How can an antibody grip a surface where long, charged side chains lie among exposed aromatic and aliphatic ones? Covering the oily groups is favorable, but any charge buried along with them needs a partner to replace the water it loses. The strands and loops of the YcgL domain-containing protein Psyc_0800, from Psychrobacter arcticus, pose this problem. All structures and binding outcomes here are computed, not measured.

Target sequence: MHCDIYKFLKHDDMYIYIARPDYPNDTDEIKDWLGVLPKDFRAGLGRSKFVMHLDLATTPALARVDKEEVLAKLASQGYFVQLPPQDVMRRQAELHARESQDSIYNT

Starting antibody Fv: VH: QVQLVQSGAEVKKPGASVKVSCKAFGYTFTDDVMHWVRQAPGQGLEWVGWIDPEYGDTRYAQKFQGRVTMTRDTSISTAYMELSRLRSDDTAVYYCARDDLISPEPRISWGQGTMVTVSS VL: DIQMTQSPSSVSASVGDRVTIACQASQYIRPDLNWYQQRPGKAPQLLIYAASNLQSGVPSRFSGSGSGTDFTLTINSLQPEDFATYYCQQGYSSSYTFGGGTKLEIK

This is the structural model for those sequences.
């Protein structure tokens, strides 16, 4: 399975894998490759950046994610979301909780 | 054909502000990020920040936080960088650079540069 | 901001030589490393993107390697037109950073 990896300028340590099931036959297509993402999810991410093309068949392991989980998500939905590490996510959640202390935001 | 045309050279005194413009041609201005990069005479490249012209979002290098403001006017495809409280070590050529972040092979286009001289 | 340390700051070499320039990041930046060439009086030009990929039109005597924190630019069979200053640049974080530069002098 071939895929492309993107990041977002406003979000450190978050990556999105986009399936390229027709690679290399799709190489010359002019296409919105991020269009597979749910519309509201994509809108919240801001400016994206291409990171790399990856051939998962020749990639023995991935540093922070289970390769088999990535393959399964790419096959089922066409994308996979690699979230920031646990400690980064906990710090981000704590910051958001401090910013959102008004009961309006909890309704 | 992509082209970035910057405003002309500026001579300023310490404590003043300068605003450099960068007008974009040959691509959809809101599709790509605009960087500002400076280079003091005989020195290396220094990233100042970027602006996302679609939403107006910005990020500045820590060194410039509080002194730089990047804006844009999408109706005339123009980005701006304003640097305040100028010092003599702000003397540099200031470049805008368009960055196509979504393409696997990046398409980077540079303006011609704007010389800003800060002298007493 | 991520700090980028380039070495050497300058190098003298003869036409036909092999030159290697090093760049070290203050933290892991994965393949989000670019190399630029700047000739005197000109804007910089991208040579290498994502650590090891040649930009279209760049001669094959240029190559890049490395990952994580340690990266190299290699010029095989140095040519007179390669007299320039070379910069590494990280784009891994939302804040971009250049190395201090390496001036290549032909002698």
């Amino acid at each position: 399975m071939h895929c492309d990896i993107y990041k977002f300028l406003k979000h450190d340590d978050m990556y999105i894998y986009i399936a390229r099931p027709d690679y290399p036959n799709d190489t010359d297509e002019i296409k919105d490759w991020l269009g597979v993402l749910p519309k509201d999810f994509r809108a919240g991410l801001g400016r994206s950046k291409f990171v790399m093309h990856l051939d998962l068949a020749t990639t023995p392991a991935l540093a922070r994610v289970d390769k088999e989980e990535v393959l399964a998500k790419l096959a089922s939905q066409g994308y996979f979301v690699q979230l920031p590490p646990q400690d980064v996510m906990r710090r981000q959640a704590e910051l958001h909780a401090r910013e959102s202390q008004d009961s309006i935001y909890n309704t | 054909q992509v082209q970035l045309v910057q405003s002309g050279a500026e001579v300023k005194k310490p404590g003043a502000s300068v605003k450099v413009s960068c007008k974009a041609f040959g691509y959809t201005f809101t599709d790509d990020v605009m960087h500002w990069v400076r280079q003091a005479p005989g020195q290396g490249l220094e990233w100042v920040g970027w602006i996302d012209p679609e939403y107006g979002d910005t990020r500045y290098a820590q060194k410039f936080q509080g002194r730089v403001t990047m804006t844009r006017d999408t109706s005339i495809s123009t980005a701006y960088m304003e640097l305040s409280r100028l010092r003599s070590d702000d003397t540099a050529v200031y470049y805008c650079a368009r960055d196509d972040l979504i393409s696997p092979e990046p398409r980077i286009s540079w303006g011609q540069g704007t010389m800003v001289t800060v002298s007493s | 901001d991520i700090q980028m340390t380039q070495s050497p700051s300058s190098v003298s070499a003869s036409v036909g030589d092999r030159v290697t320039i090093a760049c070290q990041a203050s933290q892991y930046i994965r393949p989000d490393l670019n190399w630029y060439q700047q000739r005197p009086g000109k804007a910089p030009q991208l040579l290498i993107y994502a650590a090891s990929n040649l930009q279209s039109g760049v001669p094959s005597r240029f190559s890049g390697s490395g990952s994580g924190t340690d990266f190299t630019l290699t010029i095989n069979s140095l040519q007179p037109e390669d007299f320039a200053t070379y910069y590494c640049q990280q784009g891994y974080s939302s804040s971009y950073t250049f190395g201090g530069g390496t001036k290549l002098e032909i002698k």

Numbering runs sequentially along each chain. Antibody residues are marked VH or VL, and unmarked residues belong to the target. At the outset, VH D52 and VH E54 form salt bridges with R47, VH D57 pairs with K10, and VH L101 makes a backbone-to-backbone hydrogen bond with F50. Each mutant is built from and compared with the parent, the best design so far.

What happens with VH S103V in CDR-H3 and VL Y92S in CDR-L3?

Result: Predicted binding is weaker, and the parent stays. Valine, like serine, only grazes F50. VL S92 keeps the backbone hydrogen bond to K7 but bonds to Y15 instead of D13, while VL G91 loses its backbone bond to K49. These polar losses may outweigh the gains.

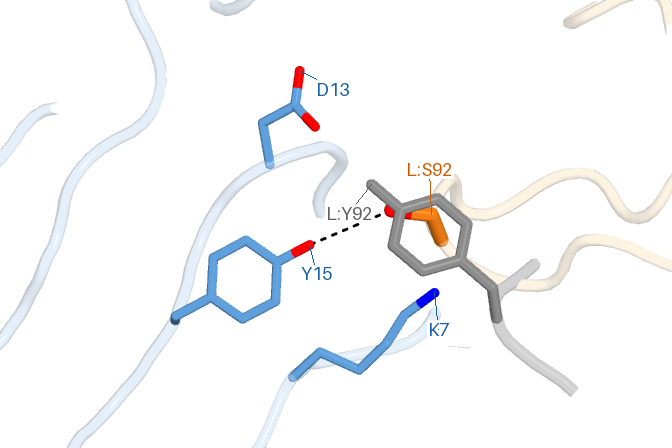
VL Y92S beside K7, D13 and Y15, with the old side chain gray, the new one orange and target residues blue. In every panel, a dashed line is a polar contact in that particular model; some don't hold up in repeat predictions, and the text doesn't count them.

How does VH S103P in CDR-H3 fare together with VL G91D in CDR-L3?

Result: Predicted binding is far stronger, and both replacements are carried forward. Proline rests against Y6 and F50, where serine only brushes F50. VL D91 trades glycine's backbone bond to K49 for a salt bridge and bonds to K7 through its backbone. VH D99 now pairs with K49 too. A nonpolar ring against aromatics and acids around a lysine both make chemical sense, though their contributions cannot be separated.

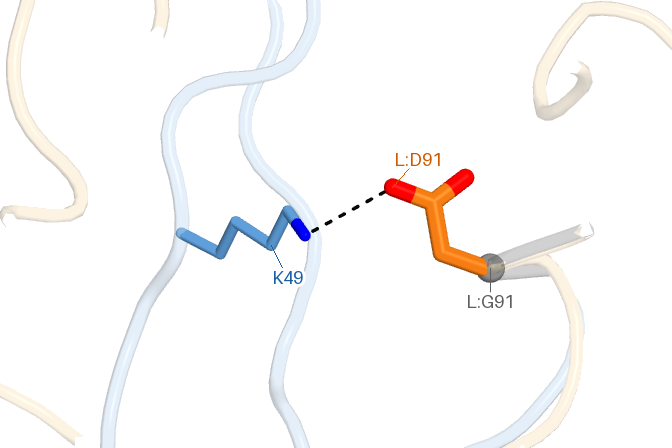
VL G91D beside K49, with the old binder laid onto the new pose.

What follows from VH D100R in CDR-H3 plus VL P31T in CDR-L1?

Result: This mutant has stronger predicted binding and becomes the parent. Neither residue at VH 100 holds a steady target contact, and threonine gives up proline's packing against M52. Elsewhere, VH P106 meets F50 and VL R30 meets Y15, while VL D32 loses a salt bridge with K7. The benefit may be indirect, arising from how the loops settle.

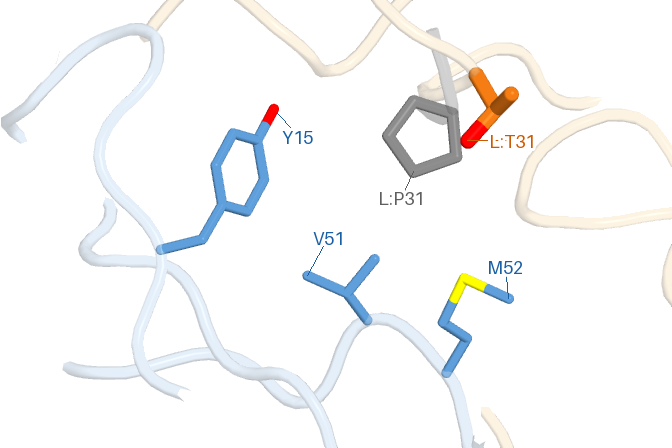
VL P31T with Y15, V51 and M52.

What is the effect of VH D99E in CDR-H3 and VL S95T in CDR-L3?

Result: The pair weakens predicted binding and is set aside. The longer glutamate keeps the K49 salt bridge and adds packing there, while VL 95 has no steady contact either way. However, VH E54 loses its bridge to R47, VH P103 leaves Y6 and VH P106 leaves F50, which could account for the decline.

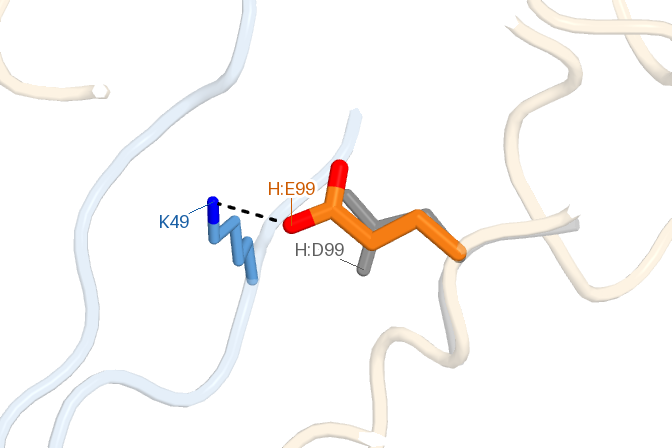
VH D99E beside K49.

What about VH D52Q in CDR-H2 with VH L101K in CDR-H3?

Result: Predicted binding is far weaker, so the parent stands. No reliable pose emerges, leaving the new contacts unknown. In the parent, VH D52 pairs with R47, and VH L101 lies against R47 and K49. Removing an acid while adding a positive charge near these basic residues plausibly spoils the match.

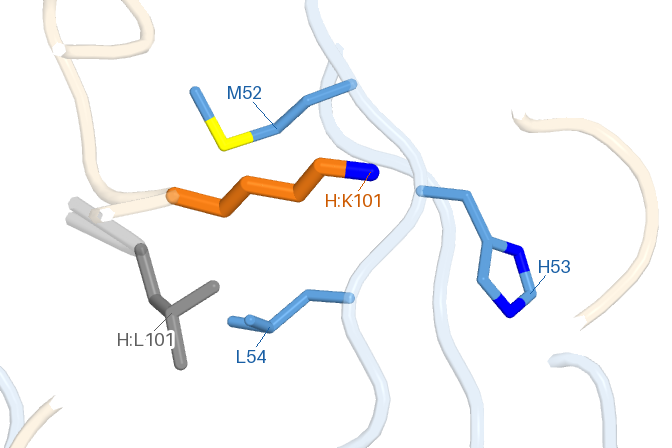
VH L101K with M52, H53 and L54, the old binder overlaid on the new pose.

How do the CDR-H3 replacements VH P103S and VH P104R affect the design?

Result: They give weaker predicted binding and are not kept. Serine loses proline's packing against Y6 and F50. Arginine reaches further than the proline it replaces, forming salt bridges with D4 and D28, but also approaches the like charge of R20. The pose shifts and VH D57 parts from K10, so the new bridges apparently fail to cover the costs.

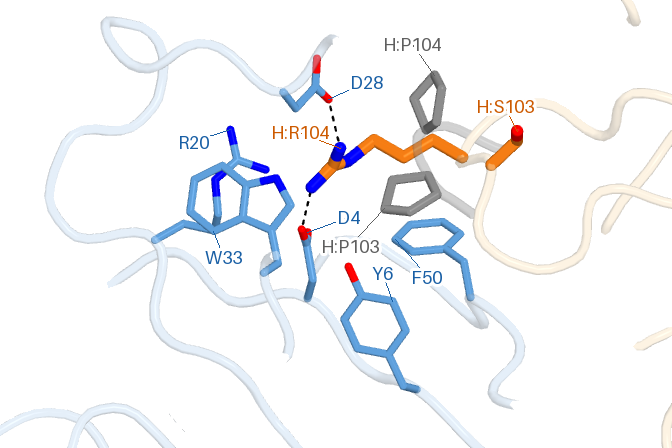
VH P104R and VH P103S with D4, Y6, R20, D28, W33 and F50.

What if VH D99E in CDR-H3 is paired with VL Q55K in CDR-L2?

Result: Predicted binding is slightly stronger, and both replacements enter the parent. Glutamate preserves the K49 salt bridge, VL 55 has no steady contact before or after, and VL D91 loses its backbone bond to K7. These contacts do not explain the gain. Since VH D99E also appears in a poorer mutant, it cannot be credited alone.

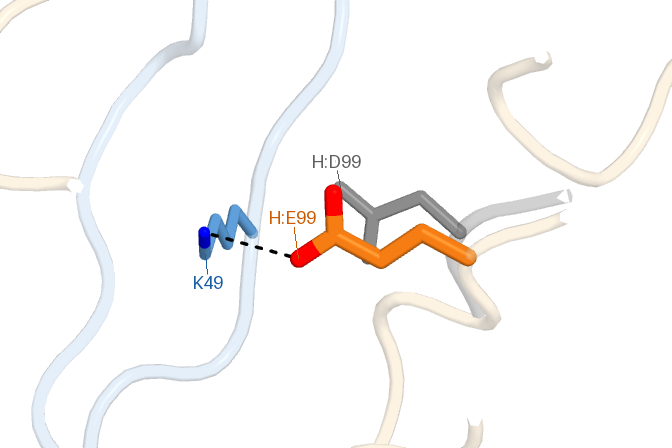
VH D99E next to K49.

What comes of VH E105M in CDR-H3 and VL Y28W in CDR-L1?

Result: Binding is predicted to be weaker, leaving the parent in place. Methionine loses glutamate's faint touch on F50, and tryptophan lies against T107 instead of tyrosine's partner, R64. The pose shifts, breaking the VH D57 bridge to K10 and the VH P103 contact with Y6, so the cost may be spread across the interface.

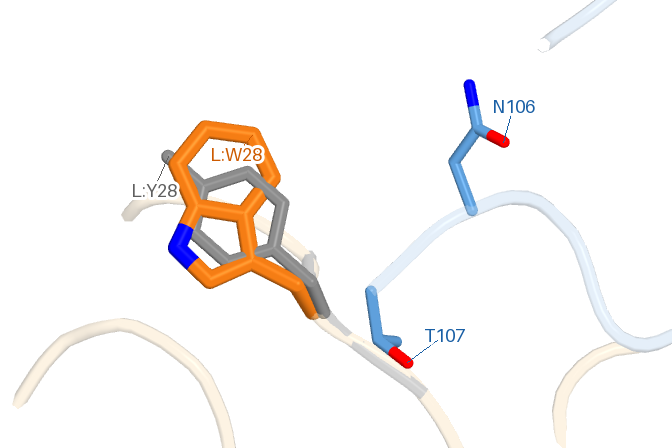
VL Y28W with N106 and T107, the old binder laid onto the new pose.

How does the design respond to VH P104Y in CDR-H3 and VL Y96D in CDR-L3?

Result: Predicted binding is about the same, and the parent is retained. Where proline only skims F50, tyrosine packs against T27, D28 and W33, hydrogen bonding to W33 and the D28 backbone. Meanwhile, VL 96 loses its hydrogen bond to K49, and VH P103 leaves Y6 and F50. Gains and losses seem to cancel.

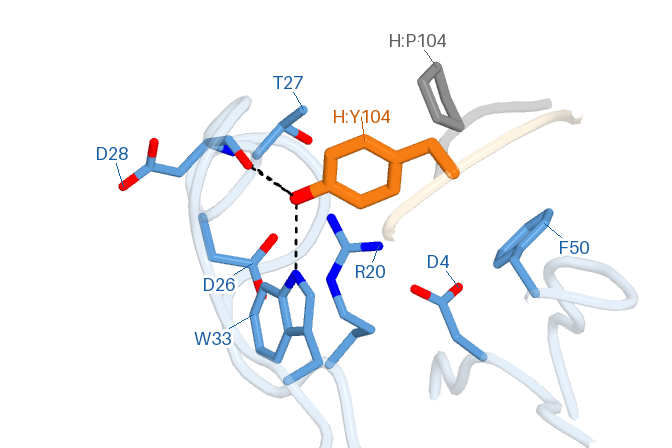
VH P104Y with D4, R20, D26, T27, D28, W33 and F50.

What do VH V33F in CDR-H1 and VH R59Y in CDR-H2 do?

Result: Weaker predicted binding rules this pair out. Phenylalanine keeps valine's contact with L9 and also reaches R47, while VH D52 stops packing against that arginine. VH 59 swaps a glancing contact with K10 for equally faint ones with H96 and E99. The phenyl ring may disturb the fit around R47, although its effect is not isolated.

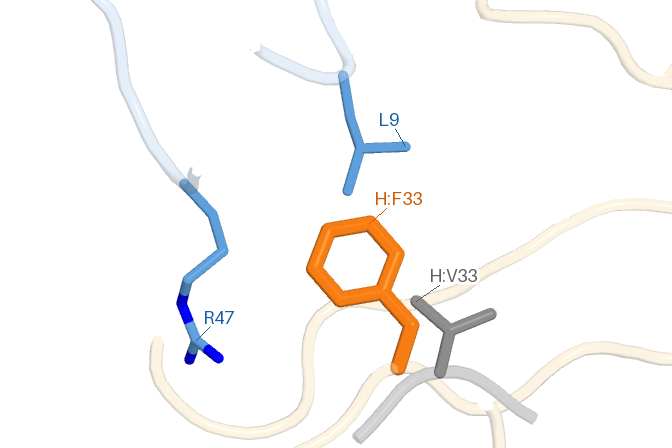
VH V33F beside L9 and R47.

What happens when VH P103S accompanies VH P104K in CDR-H3?

Result: Predicted binding becomes far weaker, and neither is kept. Lysine packs against F50 more fully than proline does, but serine again gives up Y6 and scarcely reaches F50. VL Y28 also leaves R64, and VL D32 leaves Y15. Removing both prolines may loosen the loop and unsettle the neighboring chain.

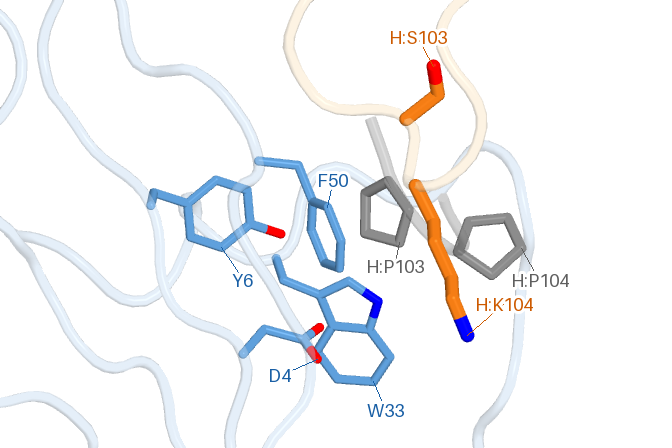
VH P103S and VH P104K with D4, Y6, W33 and F50.

How do VH D57W in CDR-H2 and VL Y92W in CDR-L3 compare with the parent?

Result: There is little change in predicted binding, so the parent remains. VH W57 forfeits the K10 salt bridge but packs against K10, G46 and S103. VL W92 preserves tyrosine's bonds to K7 and D13 and adds packing with D12 and V88. Broader contact perhaps offsets the lost charge pair.

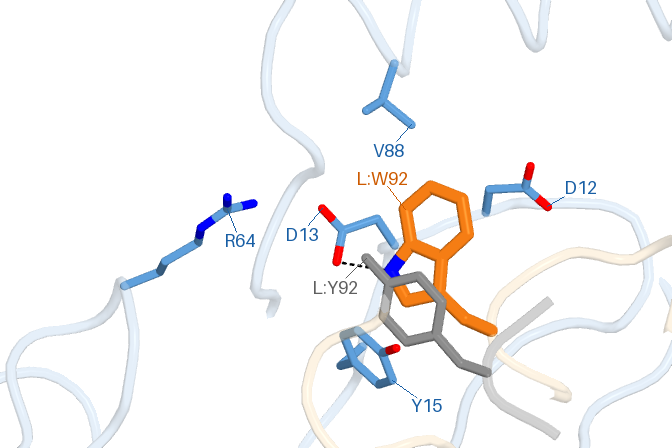
VL Y92W with D12, D13, Y15, R64 and V88.

What is the outcome of VL D32Y in CDR-L1 with VL N53I in CDR-L2?

Result: The mutant shows far weaker predicted binding and is dropped. Tyrosine packs against Y15 and V51 but lacks aspartate's hydrogen bond to Y15. Isoleucine settles on M52, which asparagine hardly reaches, while VL A50 loses M52 and VL Y28 loses R64. The added bulk may displace better-fitting contacts.

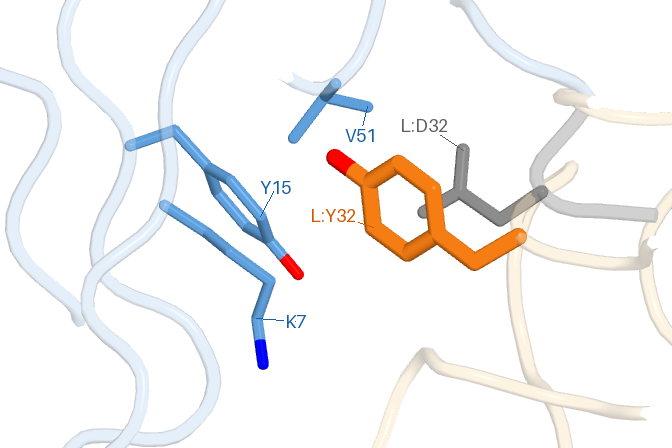
VL D32Y with K7, Y15 and V51.

What if CDR-H3 carries VH I102N and VH P103S?

Result: Predicted binding is weaker, and the parent is unchanged. Unlike isoleucine, which just brushes F50, asparagine packs against Y6 and S48 and hydrogen bonds to S48. Serine loses proline's aromatic packing, the pose shifts, and the VH D57 bridge to K10 breaks. The recurring decline with VH P103S suggests that this proline matters, though it is never replaced alone.

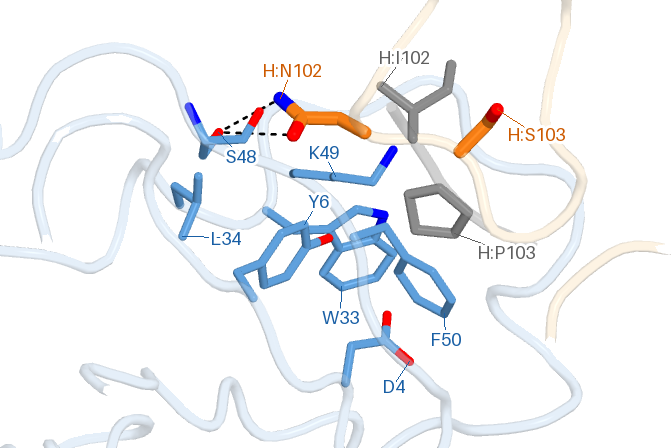
VH I102N and VH P103S with D4, Y6, W33, L34, S48, K49 and F50.

How does CDR-H3 fare with VH I102L and VH P104R?

Result: The parent is kept, as predicted binding is weaker. Both old residues only graze F50, whereas leucine packs against Y6 and S48, and arginine against F50. Yet VH P103 loses both aromatic partners and VH D57 loses its K10 bridge. The new side chains may compete with the proline for the same surface.

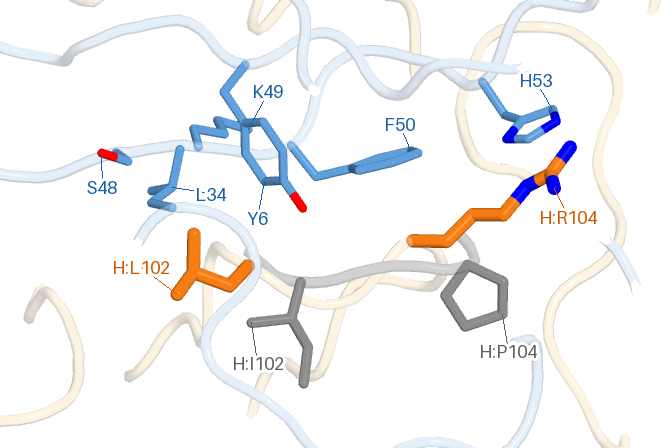
VH I102L and VH P104R with Y6, L34, S48, K49, F50 and H53.

The best design overall carries VH D99E, VH D100R, VH S103P, VL P31T, VL Q55K and VL G91D. Its predicted binding is far stronger than that of the starting design, and its interface is modelled with confidence.

Final sequence: VH: QVQLVQSGAEVKKPGASVKVSCKAFGYTFTDDVMHWVRQAPGQGLEWVGWIDPEYGDTRYAQKFQGRVTMTRDTSISTAYMELSRLRSDDTAVYYCARERLIPPEPRISWGQGTMVTVSS VL: DIQMTQSPSSVSASVGDRVTIACQASQYIRTDLNWYQQRPGKAPQLLIYAASNLKSGVPSRFSGSGSGTDFTLTINSLQPEDFATYYCQQDYSSSYTFGGGTKLEIK

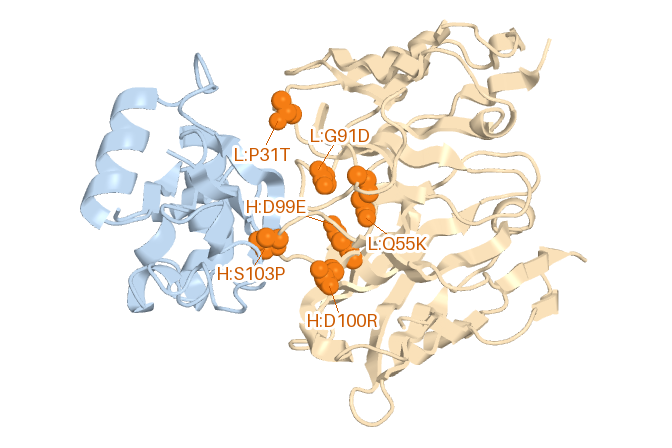
The final complex, with the target pale blue, the binder pale orange and side chains that differ from the start as orange spheres.

The predictions favor acids facing this target's basic residues: VH D52 and VH E54 at R47, VH D57 at K10, and VL D91 with an acid at VH 99 around K49. They also favor nonpolar packing between those charges. VH V33 and VH W50 cover L9, VH L101 lies along R47 and K49 while bonding to the F50 backbone, and the compact VH P103 rests on Y6 and F50. Hydrogen bonds from VL D32 to Y15, VL Y92 to K7 and D13, and VL Y96 to K49 extend the interface, as does VL Y28 packing against R64.

Because replacements come in pairs, the cautions are inferences. The predictions disfavor losing an acid and adding a positive charge near R47, returning VH 103 to serine, placing a basic residue at VH 104, and adding bulky rings at VH 33 or VL 32. Extra aromatic contact can apparently offset a lost interaction, but here it only breaks even.